# Designing an antibody Fv against a fibronectin type-III domain-containing protein

The target is a fibronectin type-III domain-containing protein from Bacilli: MLKLHPNAPQKPAIPTNLTGTTTVTQANLTWDDAAGATNYSIYRDGEKVGDSAIASYKDTNLTADTEYSYQVTATNESGESDKSTELKLKTSAGSGK

The starting VH and VL, each numbered sequentially: VH: QVQLQQSGAELARPGASVKLSCKASGYDFTFSLIQWLKQRPGQGLEWIGAIYPGNGRTKFTQKFKDKATLTADKSSTTAYMQLSSLASEDSAVYYCARSEGNTASIAYWGQGTTLTVSS VL: QAVVTQESALTTSPGETVTLTCRSSTGAKITDNGVNWVQEKPDHLFTGLIGGNNKRFPGVPARFSGSLIGDKAALIITGAQTEDEAIYFCALRYTAPQVFGGGTKLTVL

This is the structural model for those sequences.
Amino acid sequence: MLKLHPNAPQKPAIPTNLTGTTTVTQANLTWDDAAGATNYSIYRDGEKVGDSAIASYKDTNLTADTEYSYQVTATNESGESDKSTELKLKTSAGSGK
Amino acid sequence: QVQLQQSGAELARPGASVKLSCKASGYDFTFSLIQWLKQRPGQGLEWIGAIYPGNGRTKFTQKFKDKATLTADKSSTTAYMQLSSLASEDSAVYYCARSEGNTASIAYWGQGTTLTVSS
Amino acid sequence: QAVVTQESALTTSPGETVTLTCRSSTGAKITDNGVNWVQEKPDHLFTGLIGGNNKRFPGVPARFSGSLIGDKAALIITGAQTEDEAIYFCALRYTAPQVFGGGTKLTVL
């Protein structure tokens, strides 16, 4: 074998370094770009809530003072990665009452 | 219902750079991805890349990663694409588009900017 | 490099149902939520119709629907109207976040 075979298409790498910030009703997520990804799926409390073509996502319409658990997968033509490690975020309390 | 307004036609020489603009209105500019697409006559559409205006993060198709630079200005709600080292194959109509909601869809399109690169 | 394949042209009549199809030339399965359908009218007027395989964007007429059929995506226009004469592109999530077909020219006579 004188040439290396091209790599067969593989599922993307699992996204890493998922981090985020919150407001009263939003969560702003970022992670490291995953090798081989052409899209990302965002899971909140185990349910898919959206997708993004880049390593960033804004979740909206969240309840104040509430903890949410996030995971992200990467996808391409060969399939979906395993879920990232879990990120727990808590939205801010609503203003003073 | 106007949401994305693109800058006017550009004429450039080989080797130059050009900066195309995409002015957003009528929604939260930081909410949705702005995606950029290229249409050459008879060649169909190609995906160039995307930017998330909320934090400036970007992604590109490999073909365009050294050709295009994407930025966004939140205060003017305007996304920009700079194309460098222009060549004849860069002559095209360029579109910006944004997603419906928080998805990777290509729902709402600008009117396009024609770039002509000629010697 | 995958090629996304669409019919180059189709002709229909007002009131008829017409189906446009879209697939990878390799026959790869279409990923979940990976299909967008876009309409182009003169002059370079692009409008998104369907995202996530089958989700109509706000304001898109109900006669447009999306479906998956085997290894193909389909755009179905139920009761075509003369204003539906346009070029229709699909985009599949494949080797890039959007890989476009060559477009289908729909003529409504």

All structures and binding effects here are computed rather than measured, and may be mistaken.

## VH Y52F, VH N102R and VL R93L

With these replacements, the binder is predicted to bind less readily than the starting design. VL L93 gives up the salt bridge to target D51, VH F52 leaves target S56, and VH R102 trades target Y57 for A53 and S56. The pose shifts, also costing contacts with target K58 and T60. The starting sequence remains the working design.

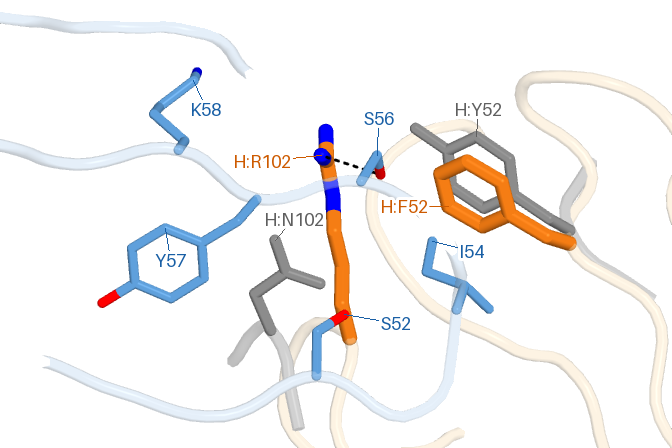
VH N102R and Y52F near target I54, S56 and Y57, with the old binder laid onto the new pose (old side chains gray, new orange, target blue). Dashes in these pictures mark polar contacts in a single prediction; the text follows the consensus of the predictions, so the two can differ.

## VH F31E, VH A50S and VL A96G

The predicted consequence of this trio is greatly weakened binding. No reliable pose emerges. Exchanging the VH F31 ring, which rests against target T60, for a charge may contribute, but the three effects cannot be separated.

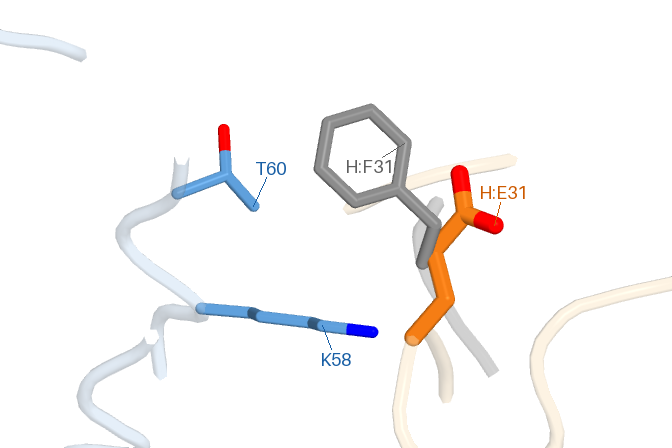
VH F31E beside target K58 and T60.

## VH L33I, R57K and A104L

Computationally, this variant binds unfavorably compared with the working design. VH L104 adds packing against target D51, but VH I33 only grazes the surface, and VH K57 leaves target T30 and W31 for I54. VH N102 also loses its hydrogen bond to target Y57.

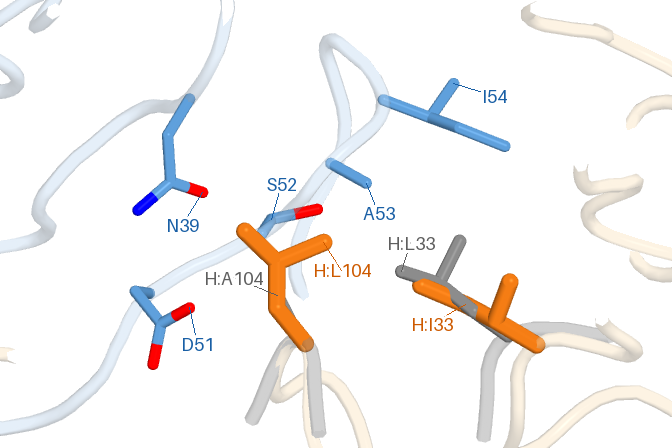
VH A104L and L33I beside target D51, S52, A53 and I54.

## VL G34F

Set against the working design, the VL G34F variant is about equal in predicted binding. The ring reaches target T75, where glycine made no lasting contact, but an extra contact need not bring a gain. The replacement is not kept.

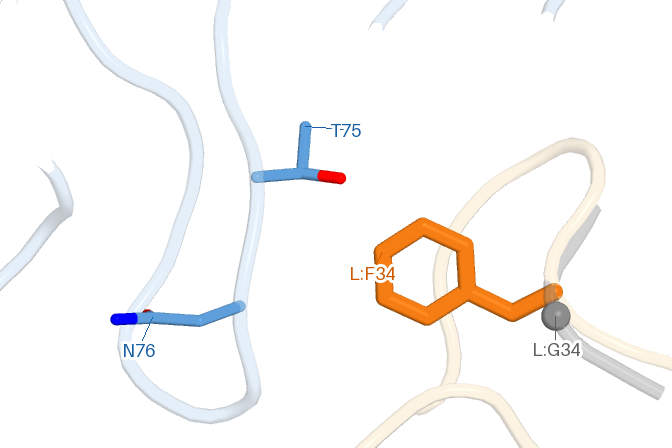
VL G34F beside target T75 and N76.

## VH L33M

With VH L33M, the binder is now expected to bind more readily. Methionine lies against target A53 and I54 as leucine did, while VH A50 gains contact with target I54 and VH A104 loses target A53. The flexible, unbranched chain may let this patch settle more comfortably. This becomes the working design.

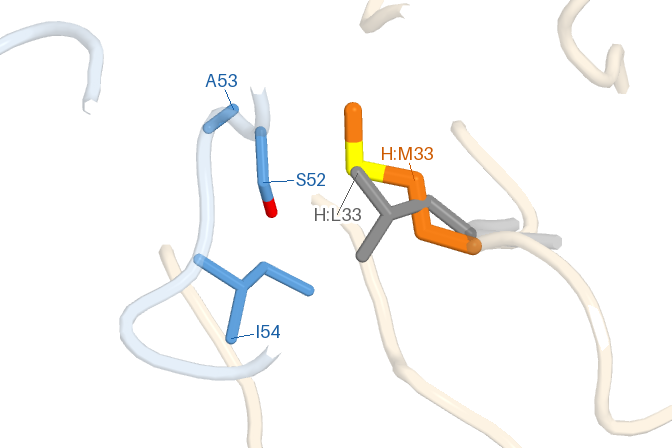
VH L33M beside target S52, A53 and I54.

## VH A50Q

The modelled consequence of VH A50Q is sharply weakened binding. Alanine sits against target I54, and with glutamine the binder cannot be placed with confidence. A longer, polar side chain probably fits poorly against this hydrophobic residue, so alanine stays.

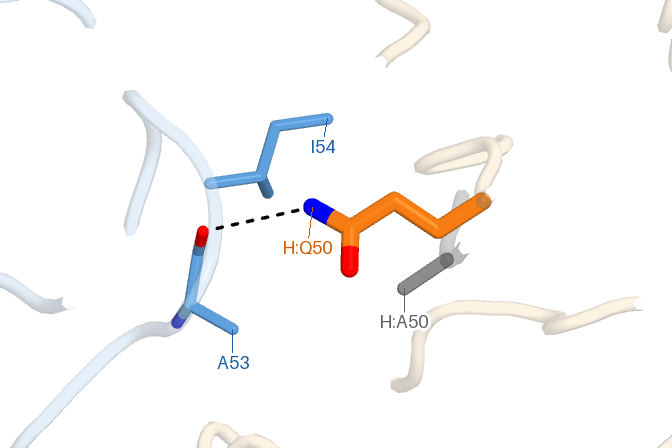
VH A50Q beside target A53 and I54.

## VH Y52L, VH T103R and VL Y94N

In the computation, this variant compares very unfavorably with the working design. VH R103 gains a salt bridge to target D51, but VH L52 only brushes target S56, and VL N94 loses the packing against target E77. The pose shifts, breaking contacts with target K58, I54 and A55. One new charge pair does not rescue the set.

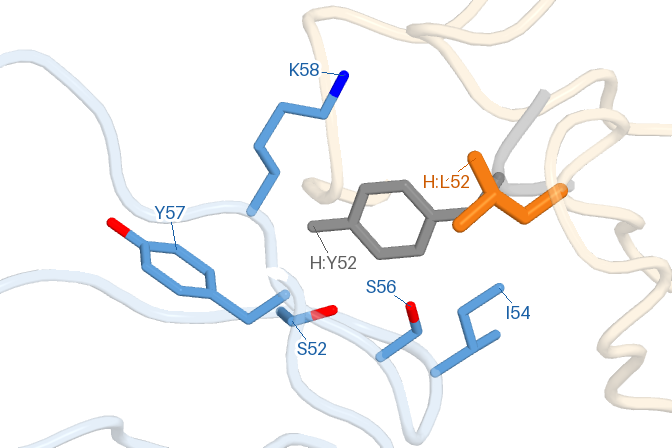
VH Y52L beside target I54, S56 and K58.

## VH T30Q, I51W and R57H

Against the working design, this variant's predicted binding is far inferior. VH T30 had hydrogen-bonded to target K58, and VH R57 to the backbone of target W31 and A55. Losing those bonds or accommodating a bulky tryptophan could be responsible, but there is no dependable pose to tell us.

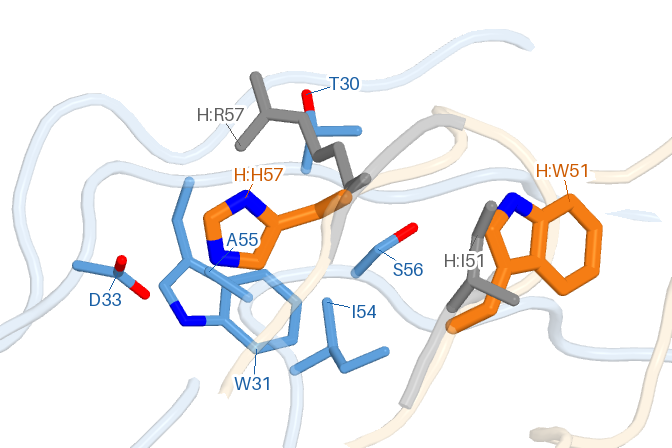
VH R57H and I51W, laid onto the earlier design's pose, near target W31, I54 and A55.

## VH F31Y, VH Y52F and VL P97V

Carrying these replacements, the binder is predicted to bind much less readily. All three sites touch the target in the working design: VH F31 at target T60, VH Y52 at target S56, and VL P97 at target T38 and A53. The changes look mild, yet together they leave no convincing pose.

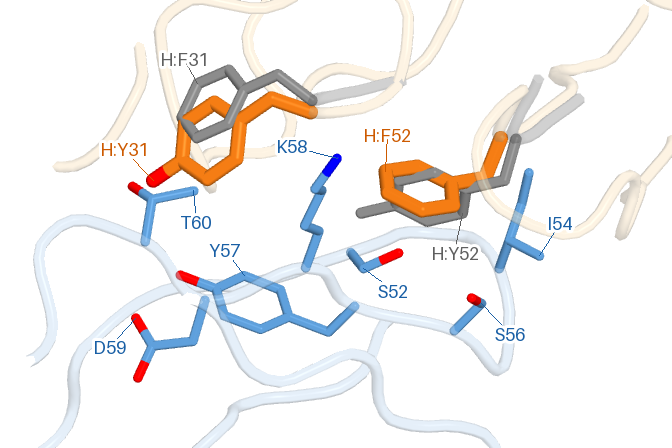
VH Y52F and F31Y, laid onto the earlier design's pose, near target S56, K58 and T60.

## VH N102T

The expected consequence of VH N102T is preserved binding. Threonine, also small and polar, keeps the hydrogen bond and packing with target Y57, although a backbone bond to target D51 disappears. The working design retains asparagine.

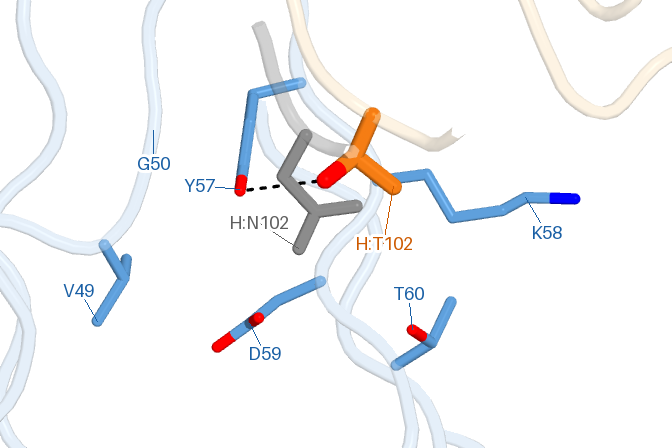
VH N102T beside target Y57 and K58.

## VH D28L, VH T103S and VL N33F

Computationally, this variant binds far less favorably than the working design. VL F33 gains packing against target K48, and VH 103 remains marginal. Target K58, however, loses both its salt bridge from VH D28 and its hydrogen bond from VH T30. Stripping this lysine of polar partners is a plausible cause.

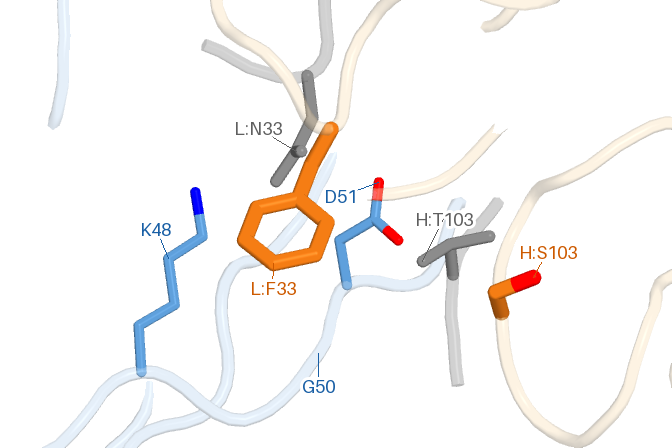
VL N33F and VH T103S beside target K48, G50 and D51.

## VH R57K, VL Y94L and VL T95S

Set against the working design, this variant shows superior predicted binding. VH K57 keeps arginine's hydrogen bonds to the backbone of target W31 and A55, while its packing moves from target T30 to A55. VL L94 makes lighter contact than tyrosine did, but VL S95 gains a backbone hydrogen bond to target E77. No single replacement can take the credit, and all three are carried forward.

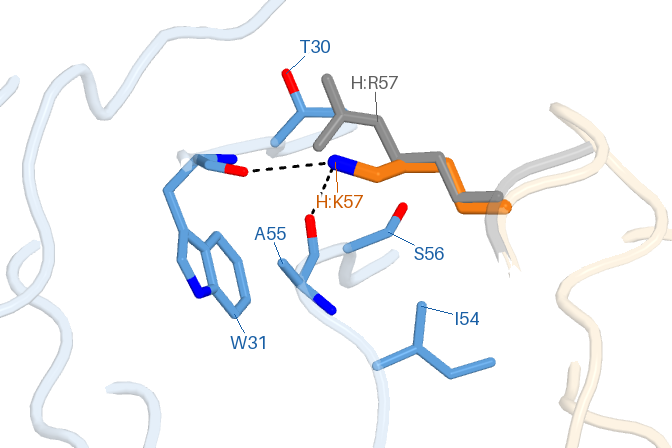
VH R57K beside target T30, W31 and A55.

## VH I106L, VL G34F and VL R93L

With this combination, the modelled binder binds more readily. VL L93 gives up the salt bridge to target D51 and lies against target N39, T75 and N76, while VL F34 covers target N39, D51 and T75. VH 106 has no stable target contact before or after.

Earlier, VL G34F was neutral alone and VL R93L belonged to a losing set. Together they may form one nonpolar surface, though no variant isolates the pair. All three replacements enter the working design.

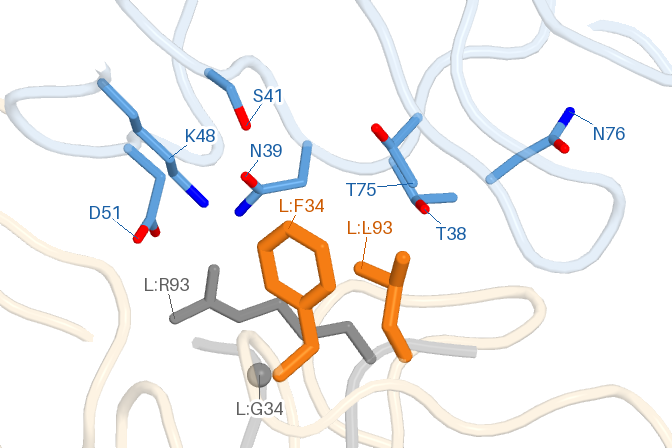
VL R93L and G34F beside target N39, D51, T75 and N76.

## VH M33L, VL D32S and VL A96S

The computed consequence of these replacements is weakened binding. VH L33 keeps target A53 and I54 and adds S52, while the VL sites make little or no contact either way. The contacts do not explain the decline, although it agrees with the earlier preference for methionine.

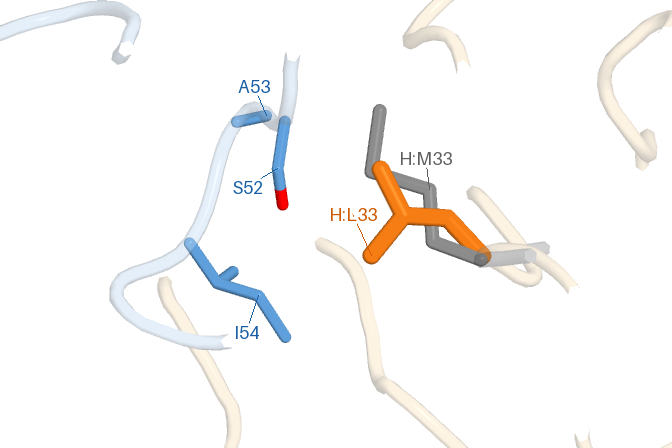
VH M33L beside target S52, A53 and I54.

## VH A50S, VH I51L and VL L93D

In the prediction, this variant binds much less favorably than the working design. It yields no trustworthy pose. VH S50 would bring a hydroxyl against target I54, and VL D93 would put a negative charge into a packed patch near target D51. Either could be costly.

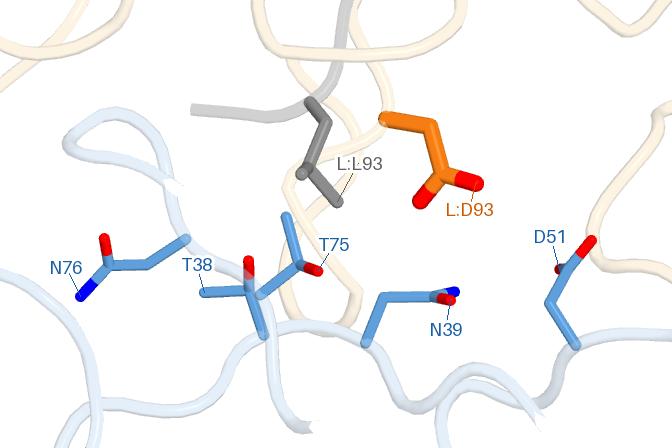
VL L93D, laid onto the earlier design's pose, near target N39, D51 and T75.

## VH M33V, VH Y52H and VL S95L

Compared with the working design, this variant has far inferior modelled binding. The shorter VH V33 no longer reaches target A53, VH H52 loses tyrosine's contacts with target Y57 and K58, and VL L95 loses the backbone bond to target E77. The damage may be spread across all three sites.

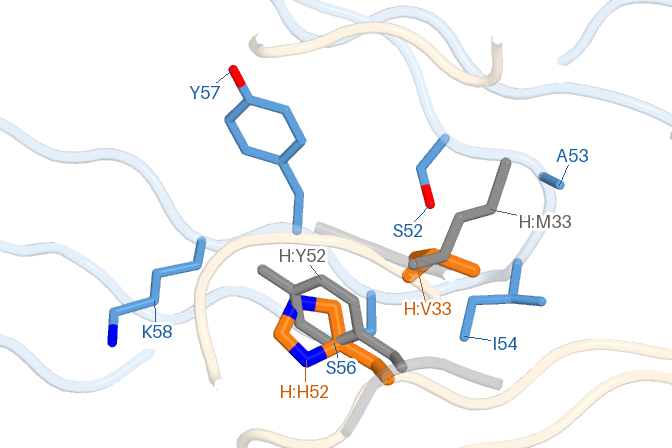
VH Y52H and M33V beside target A53, I54, Y57 and K58.

## VH N102T, VH S105D and VL A96S

Bearing these replacements, the binder is expected to bind far less readily. VH T102 leaves target D51, Y57 and K58 for S52, A53, I54 and S56, while the other two sites still make little or no contact. VH N102T was tolerated alone, so its companions or the changed working design probably matter. None is kept.

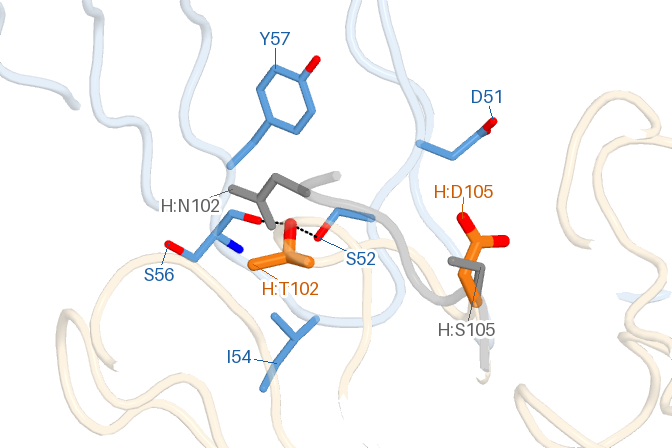
VH N102T and S105D near target D51, S52 and Y57, with the old binder laid onto the new pose.

## What this target wants from a binder

The best design carries VH L33M, R57K and I106L with VL G34F, R93L, Y94L and T95S. It has a confidently modelled interface and is predicted to bind far better than the start.

Its sequence: VH: QVQLQQSGAELARPGASVKLSCKASGYDFTFSMIQWLKQRPGQGLEWIGAIYPGNGKTKFTQKFKDKATLTADKSSTTAYMQLSSLASEDSAVYYCARSEGNTASLAYWGQGTTLTVSS VL: QAVVTQESALTTSPGETVTLTCRSSTGAKITDNFVNWVQEKPDHLFTGLIGGNNKRFPGVPARFSGSLIGDKAALIITGAQTEDEAIYFCALLLSAPQVFGGGTKLTVL

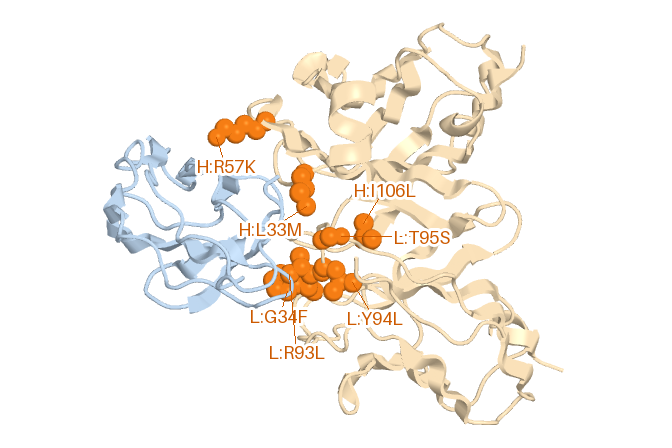
The final complex, with the target pale blue, the binder pale orange and side chains that differ from the start as orange spheres.

At target A53 and I54, the predictions favor a flexible methionine at VH 33 and a small, nonpolar alanine at VH 50. These are the firmest lessons, since single replacements support both.

Along target S56 to T60, they favor aromatic packing from VH F31 and Y52, with acidic VH D28 and polar VH T30 serving target K58. Every variant replacing VH Y52 fares worse, though always alongside other changes. A small polar residue suits VH 102 beside target Y57, and long basic side chains at VH 57 and 59 reach the target backbone.

Around target N39 and T75, the favored design pairs an aromatic VL F34 with an aliphatic VL L93, while the backbone of VL S95 holds target E77.

The predictions argue against larger or polar residues at VH 50 and, more tentatively, against beta-branched residues at VH 33, acids at VH 31 or VL 93, and removing the polar partners of target K58. A salt bridge to target D51 appears neither necessary nor sufficient.